Researcher: The target is a TusA-related sulfurtransferase from Planctomycetia: MKVHSLNCQGMNCPMPIVELTKAARTLSEGDQIEVTATDMAFKPDVEAWARRMGHQITSYESDGEVQKAVISLGPPK

The starting binder is a nanobody: QLQLVESGGGLVQAGGSMRLSCAASRNVDHYFVGWHRQAPGKQRELVAKIFRSKIEYADSVKGRFTISRDNTKNTVYLQMNSLKVEDTAVYYCAAEDIFTLESYWGQGTQVTVSS

Folding the sequences together gives this model.
Amino acid sequence: MKVHSLNCQGMNCPMPIVELTKAARTLSEGDQIEVTATDMAFKPDVEAWARRMGHQITSYESDGEVQKAVISLGPPK
Amino acid sequence: QLQLVESGGGLVQAGGSMRLSCAASRNVDHYFVGWHRQAPGKQRELVAKIFRSKIEYADSVKGRFTISRDNTKNTVYLQMNSLKVEDTAVYYCAAEDIFTLESYWGQGTQVTVSS
Repeated sequence: MKVHSLNCQGMNCPMPIVELTKAARTLSEGDQIEVTATDMAFKPDVEAWARRMGHQITSYESDGEVQKAVISLGPPK
Repeated sequence: QLQLVESGGGLVQAGGSMRLSCAASRNVDHYFVGWHRQAPGKQRELVAKIFRSKIEYADSVKGRFTISRDNTKNTVYLQMNSLKVEDTAVYYCAAEDIFTLESYWGQGTQVTVSS
């Protein structure tokens, strides 16, 4: 199991999601991505992304400026 | 599969106007949607692209072309004004899924600008 850290702070929508897709392509089922982002659209977009791609968001935190999500990768669709 | 169908192309005199339509088979809120064109002997080039409220134009068409969309009809438009002979090309609607990064293309519509 790998944990991949991804820093998307300062990126505007939809670029954090594009970066998540690229990162997930280098990883396997059961691996995790820890991603940080600042764009207001990130939360609804990452939720839609995880649902569409068959991944699970295992945690989400925000301090009002920086959001952090942990995603566990599901099987390939 | 996302399907894209272009319409509105044809023959127009230089200085004229034309509006292209790209009808999508489903909602495209999570897609970059845009117009590309390919003139004979040239590589395909981006003309205009829209994602939600964000729009980008090629320098060669700024101020003359306007991209827009109607989400209730799943349709993206390209309004082309002040047309020039060098705008003659096959115009393709294209969409890129932001989740999968897969691209979908229409069959293209010919725009011919005569002098």

Where do they meet?

Modeller: The site spans a target loop carrying Cys13 and Pro14, a helical stretch with Ile17, Val18, Thr21, Lys22 and Arg25, and another with Asp45, Ala48, Trp49, Arg52 and Met53. Numbering is sequential along each chain, with no antibody scheme, and both chains have an Arg52. All structures and outcomes here are computed, not measured in an assay.

Researcher: Each replacement goes into the parent, the best binder so far. What about leucine in place of Phe32, which rests against target Pro14 from CDR1?

Modeller: Predicted binding is reduced. Leucine still meets the proline, but binder Phe99 loses its contacts with target Thr21 and Ala48, and binder Thr100 leaves target Met53. New contacts from binder Lys54 and Ile98 do not compensate. The ring may help set how the nanobody sits.

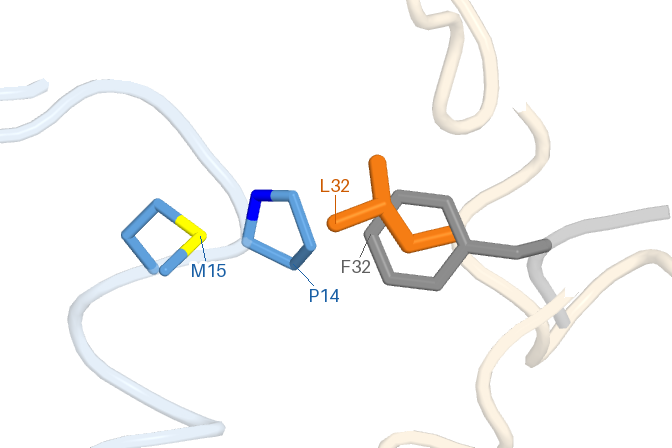
Leucine (orange) in place of Phe32 (gray), with target Pro14 and Met15 (blue). Throughout, dashed lines are the polar contacts of just the one model drawn; the text follows the consensus of the predictions, so the two can differ.

Researcher: In CDR2, Phe51 lies against target Cys13 and Pro14. How does tyrosine in place of Phe51 fare?

Modeller: It scores below the parent. Both contacts remain, and binder Ile98 reaches target Ile17, so the contacts don't explain the drop. The added hydroxyl may suit this nonpolar patch poorly.

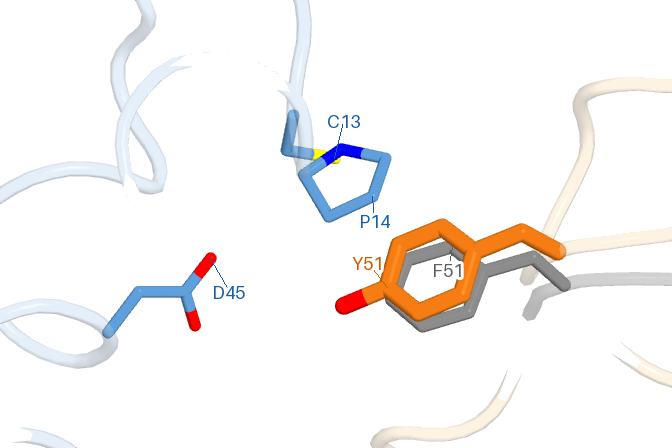
Tyrosine in place of Phe51, with target Cys13, Pro14 and Asp45.

Researcher: And tyrosine in place of Thr100? That CDR3 threonine touches target Met53, and its backbone hydrogen-bonds to target Arg25.

Modeller: Computed binding goes down. Tyrosine keeps both interactions, and binder Ile98 again gains target Ile17. No lost contact accounts for it, though the ring may be awkward to accommodate.

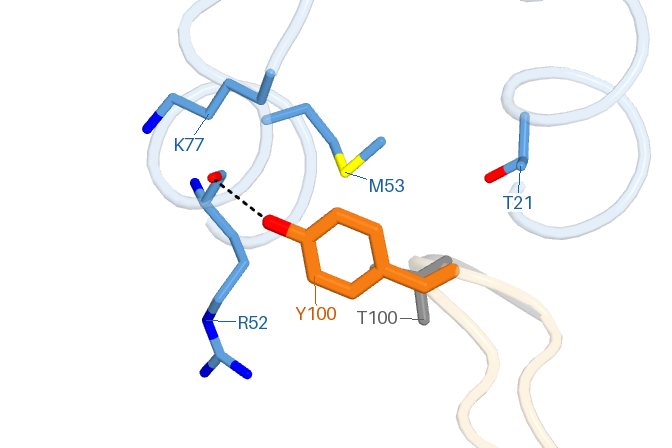
Tyrosine in place of Thr100, with target Thr21, Arg52, Met53 and Lys77.

Researcher: Its neighbour Phe99 sits among target Ile17, Ala48, Trp49 and Arg52, with a backbone hydrogen bond to Thr21. What does tyrosine in place of Phe99 do?

Modeller: That design is expected to be a far weaker binder, and it has no reliable modelled arrangement on the target. A hydroxyl would plausibly have to shed water to enter this largely hydrophobic pocket.

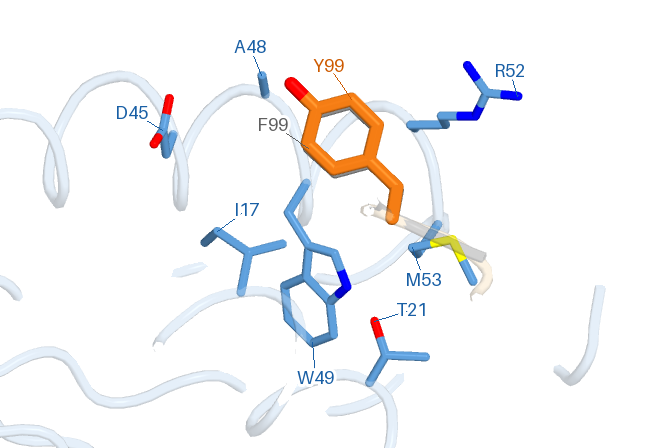
Tyrosine in place of Phe99, with target residues including Ile17, Ala48 and Trp49.

Researcher: What about threonine in place of Leu101, which lies along target Val18, Thr21, Lys22 and Arg25?

Modeller: Predicted binding is greatly reduced, and the nanobody cannot be placed with confidence. Leucine can cover the carbon-rich stems of lysine and arginine as well as the valine; threonine is probably too short and polar for that.

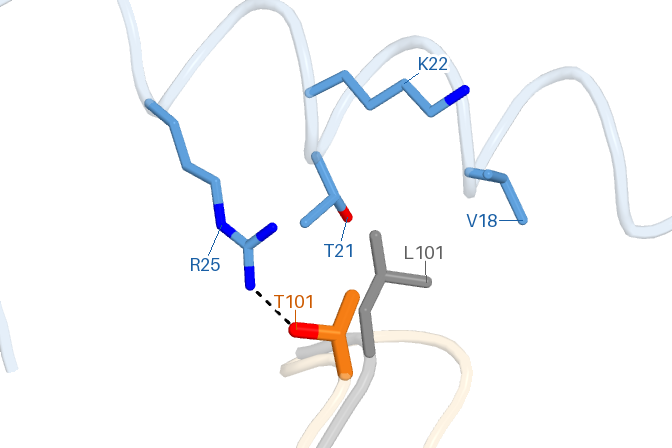
Threonine in place of Leu101, with target Val18, Thr21, Lys22 and Arg25.

Researcher: And proline in place of Ile55, a CDR2 residue with no consistent target contact?

Modeller: Predicted binding is improved, and this design becomes the parent. Proline makes no lasting contact either. Binder Ile98 gains target Ile17, but that also happens in designs that score lower. Since proline restricts the backbone, it may steady CDR2 in a useful shape.

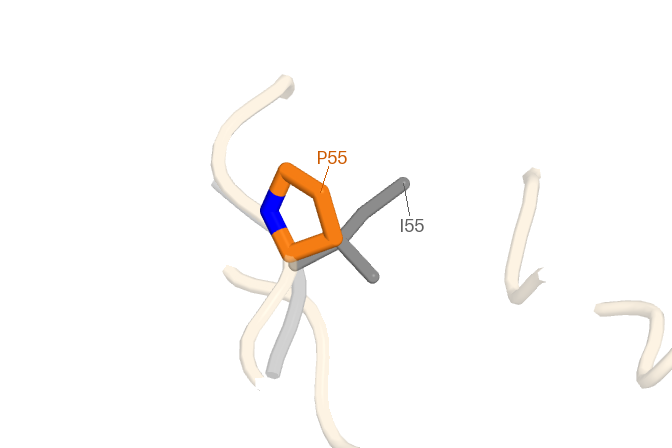
Proline in place of Ile55, with no target residue near enough to draw.

Researcher: On that parent, how does isoleucine in place of Leu101 fare along the same target helix?

Modeller: It is expected to reduce affinity. Isoleucine keeps target Val18 and Thr21 but misses Lys22 and Arg25, and binder Ile98 loses target Ile17. Like threonine, it branches next to the backbone, so leucine's shape and reach seem to matter beyond hydrophobicity.

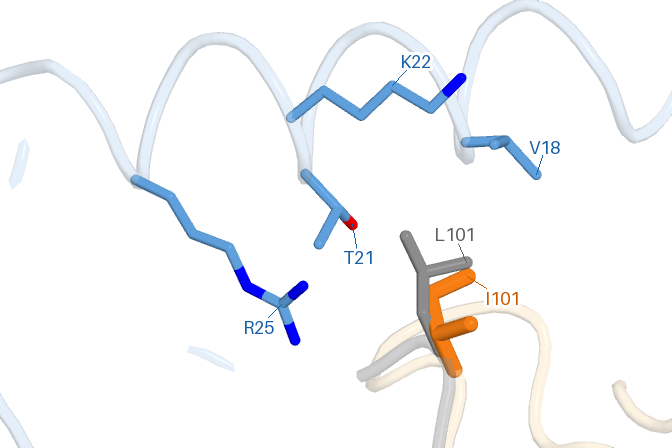
Isoleucine in place of Leu101, with target Val18, Thr21, Lys22 and Arg25.

Researcher: What happens with threonine in place of Phe51, the ring against target Cys13 and Pro14?

Modeller: Computed binding goes down sharply, leaving no dependable model of the complex. A small polar side chain probably cannot cover that loop as the ring does.

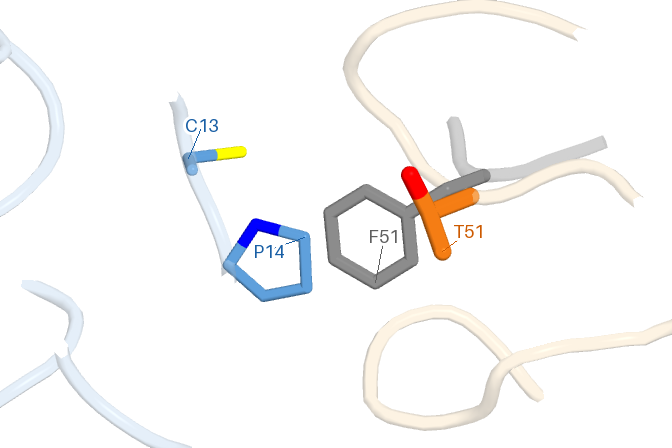
Threonine in place of Phe51, with target Cys13 and Pro14.

Researcher: With Pro55 present, what about tyrosine in place of Thr100, which contacts target Arg25 and Met53?

Modeller: The design scores below the parent. Tyrosine keeps those contacts, leans on target Arg52 and hydrogen-bonds to its backbone. That arginine is no longer near the like charge of binder Arg26, but it also loses its salt bridge with binder Asp97. The bulkier residue may disturb its surroundings more than its new contacts repay.

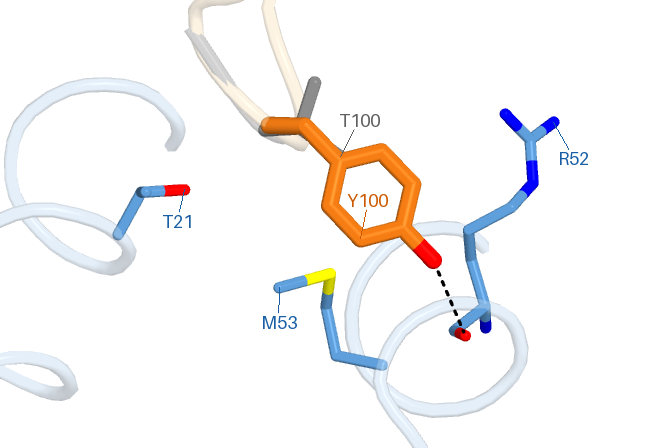
Tyrosine in place of Thr100, with target Thr21, Arg52 and Met53.

Researcher: And glycine in place of Asp97, the salt-bridge partner of target Arg52?

Modeller: This is expected to be a much weaker binder. Glycine has no stable contact with the target, although binder Ile98 gains target Val18 and a backbone hydrogen bond to Thr21. The cause could be the missing charge pair or a floppier CDR3.

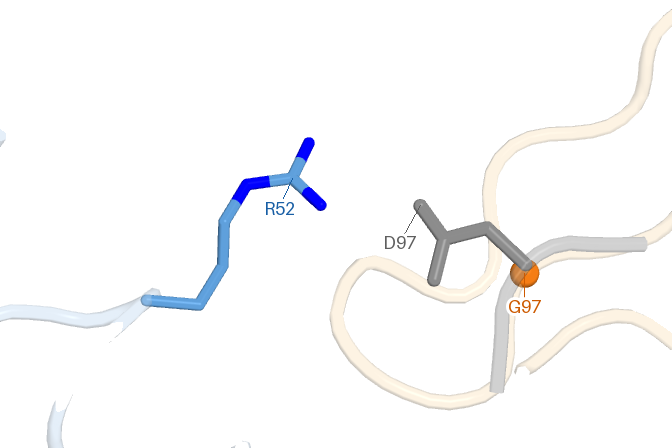
Glycine in place of Asp97, with target Arg52.

Researcher: What about tyrosine in place of Asp97, at that same salt bridge?

Modeller: Computed binding goes up, so Tyr97 joins Pro55 in the parent. Tyrosine only grazes target Arg52, and binder Arg26 is no longer close to that arginine. Binder Phe99 gains target Met53, and binder Ile98 makes the same new contacts as with glycine. The salt bridge therefore looks dispensable; a substantial side chain may support the loop where glycine leaves it loose.

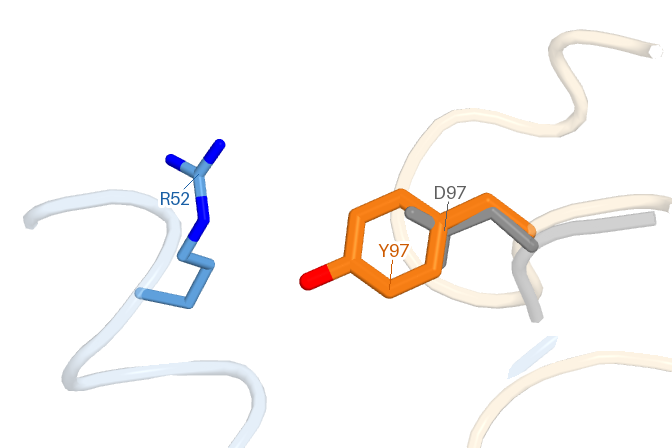
Tyrosine in place of Asp97, with target Arg52.

Researcher: Binder Ile98 now touches target Pro14, Ile17 and Val18, with a backbone hydrogen bond to Thr21. What does threonine in place of Ile98 do?

Modeller: It is expected to enhance affinity and is carried into the parent. Threonine gives up target Ile17 and keeps the rest, so the contacts don't explain the gain. Perhaps a smaller side chain with the same branching fits more comfortably.

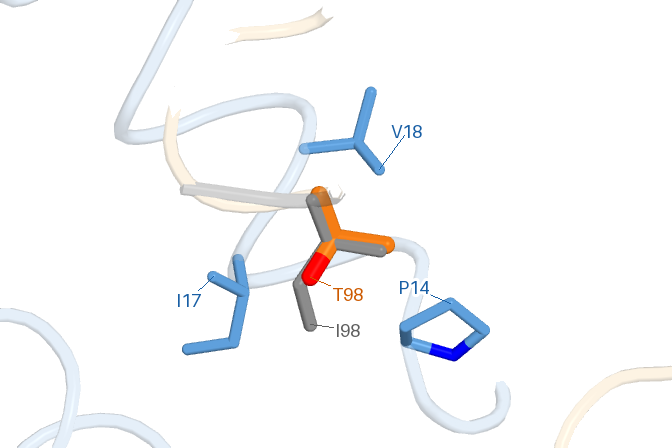
Threonine in place of Ile98, with target Pro14, Ile17 and Val18.

Researcher: In this parent, how does tyrosine in place of Phe99 fare, with the ring's pocket now including target Met53?

Modeller: It scores far below the parent. Every pocket contact and the backbone hydrogen bond persist, leaving the cost of burying a hydroxyl as a plausible reason.

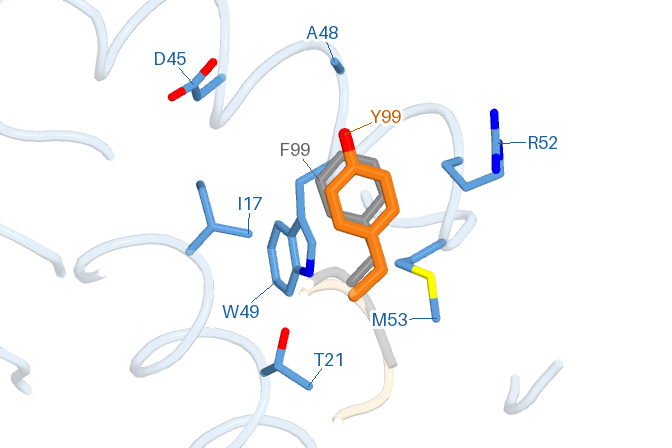
Tyrosine in place of Phe99, with target residues including Trp49, Arg52 and Met53.

Researcher: And leucine in place of Phe99, in the same pocket around target Trp49?

Modeller: Predicted binding is greatly reduced, with no trustworthy placement of the nanobody. Leucine is hydrophobic but presumably lacks the size and flat face to fill the space.

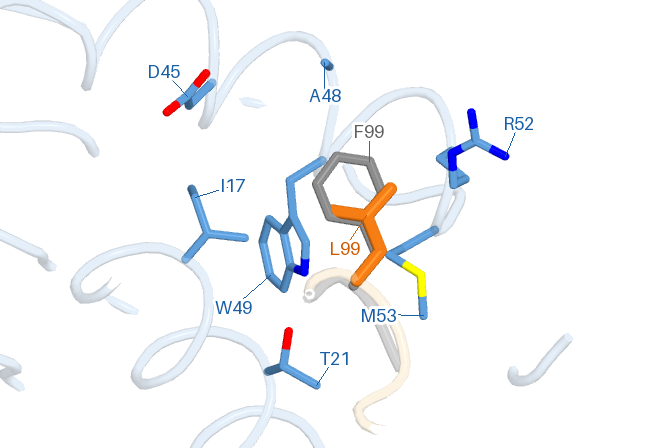
Leucine in place of Phe99, with target residues including Ile17, Trp49 and Met53.

Researcher: What about methionine in place of Phe99, among those same target residues?

Modeller: Computed binding goes down steeply. Methionine holds the backbone bond to target Thr21 and touches Ala48, Trp49 and Arg52, but loses Ile17 and Met53. A flexible chain apparently cannot span the pocket as the ring does.

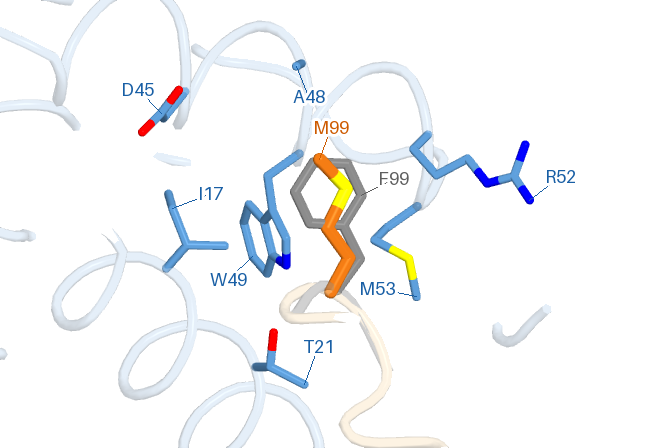
Methionine in place of Phe99, with target residues including Ala48, Trp49 and Arg52.

Researcher: Binder Lys54 hydrogen-bonds to the backbone of target Cys13. What happens with phenylalanine in place of Lys54?

Modeller: Predicted binding is essentially unchanged, and the parent keeps lysine. The ring merely brushes that cysteine, which suggests that the hydrogen bond adds little or that the ring offsets its loss.

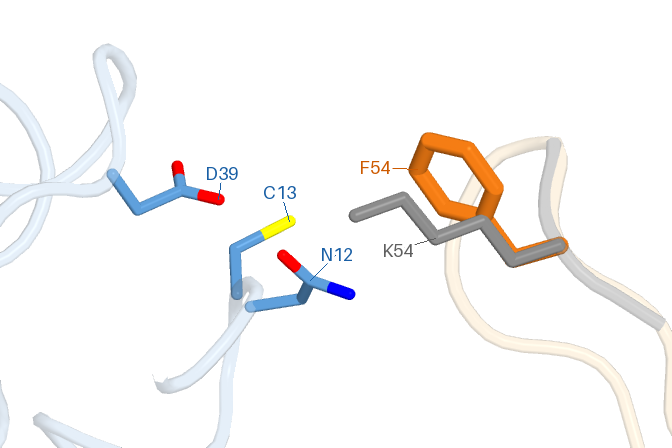
Phenylalanine in place of Lys54, with target Asn12, Cys13 and Asp39.

Researcher: And valine in place of Phe32, the ring on target Pro14?

Modeller: The design is expected to be a weaker binder. Valine hardly reaches the proline. Together with the leucine result, this suggests a preference for an aromatic face, which stacks well on proline.

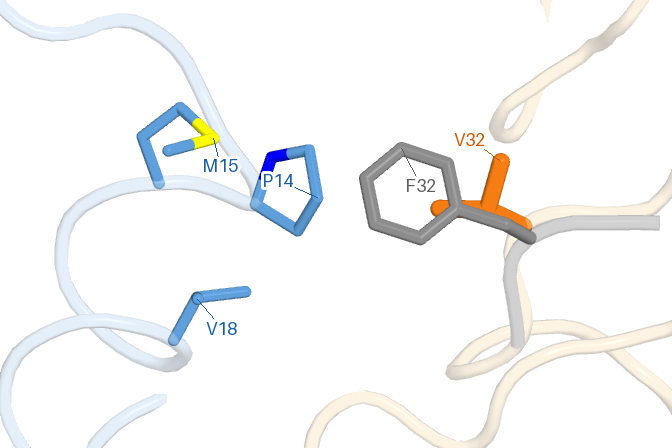
Valine in place of Phe32, with target Pro14, Met15 and Val18.

Researcher: What about leucine in place of the binder's Arg52, which forms a salt bridge with target Asp45?

Modeller: That is expected to reduce affinity greatly. The bridge is gone, leucine only skims target Cys13, and binder Phe99 loses target Met53. A long, positively charged side chain seems needed to pair with the aspartate.

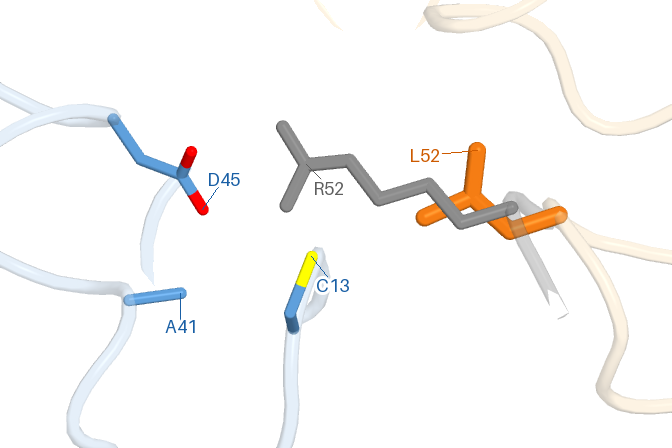
Leucine in place of binder Arg52, with target Cys13, Ala41 and Asp45.

Researcher: How does leucine in place of Phe51 fare, where the ring covers target Cys13 and Pro14?

Modeller: It scores far below the parent. Leucine loses the cysteine and scarcely meets the proline, although binder Phe32 gains target Val18. Tyrosine costs less here than leucine or threonine, so the ring itself probably matters most.

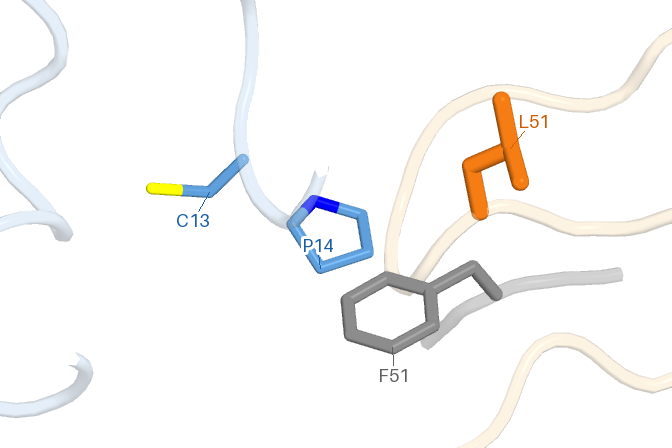
Leucine in place of Phe51, with target Cys13 and Pro14.

Researcher: Which design is best overall?

Modeller: The one with proline in place of Ile55, tyrosine in place of Asp97 and threonine in place of Ile98: QLQLVESGGGLVQAGGSMRLSCAASRNVDHYFVGWHRQAPGKQRELVAKIFRSKPEYADSVKGRFTISRDNTKNTVYLQMNSLKVEDTAVYYCAAEYTFTLESYWGQGTQVTVSS

Its predicted binding is greatly improved over the start. The interface is modelled with confidence, although binder Arg26 again lies near the like charge of target Arg52.

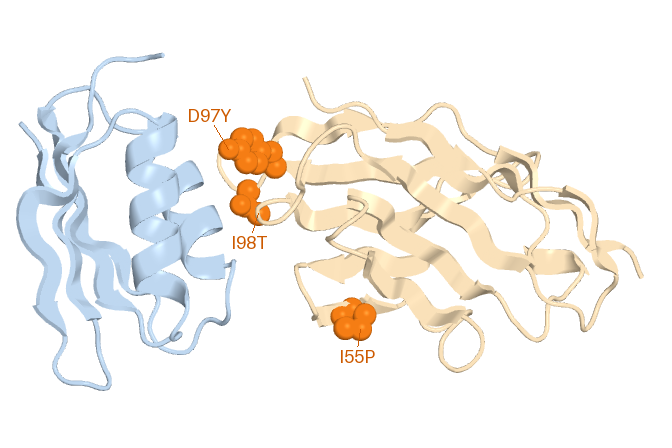
The final complex, with the target pale blue, the binder pale orange and the changed side chains as orange spheres.

Researcher: What does this target want from a binder?

Modeller: The predictions favor phenylalanine at binder position 99, in the pocket around target Trp49, and at 32 and 51, over the target's Pro14 loop. They also favor binder Leu101 along the helix bearing target Val18, and binder Arg52 paired with target Asp45. Around these anchors, they prefer proline at 55, tyrosine at 97 and threonine at 98 and 100, while 54 accepts lysine or phenylalanine.

They argue against nonaromatic replacements for those three phenylalanines, a ring hydroxyl at 51 or 99, branching near the backbone at 101, tyrosine at 100, glycine at 97, and giving up the salt bridge to target Asp45.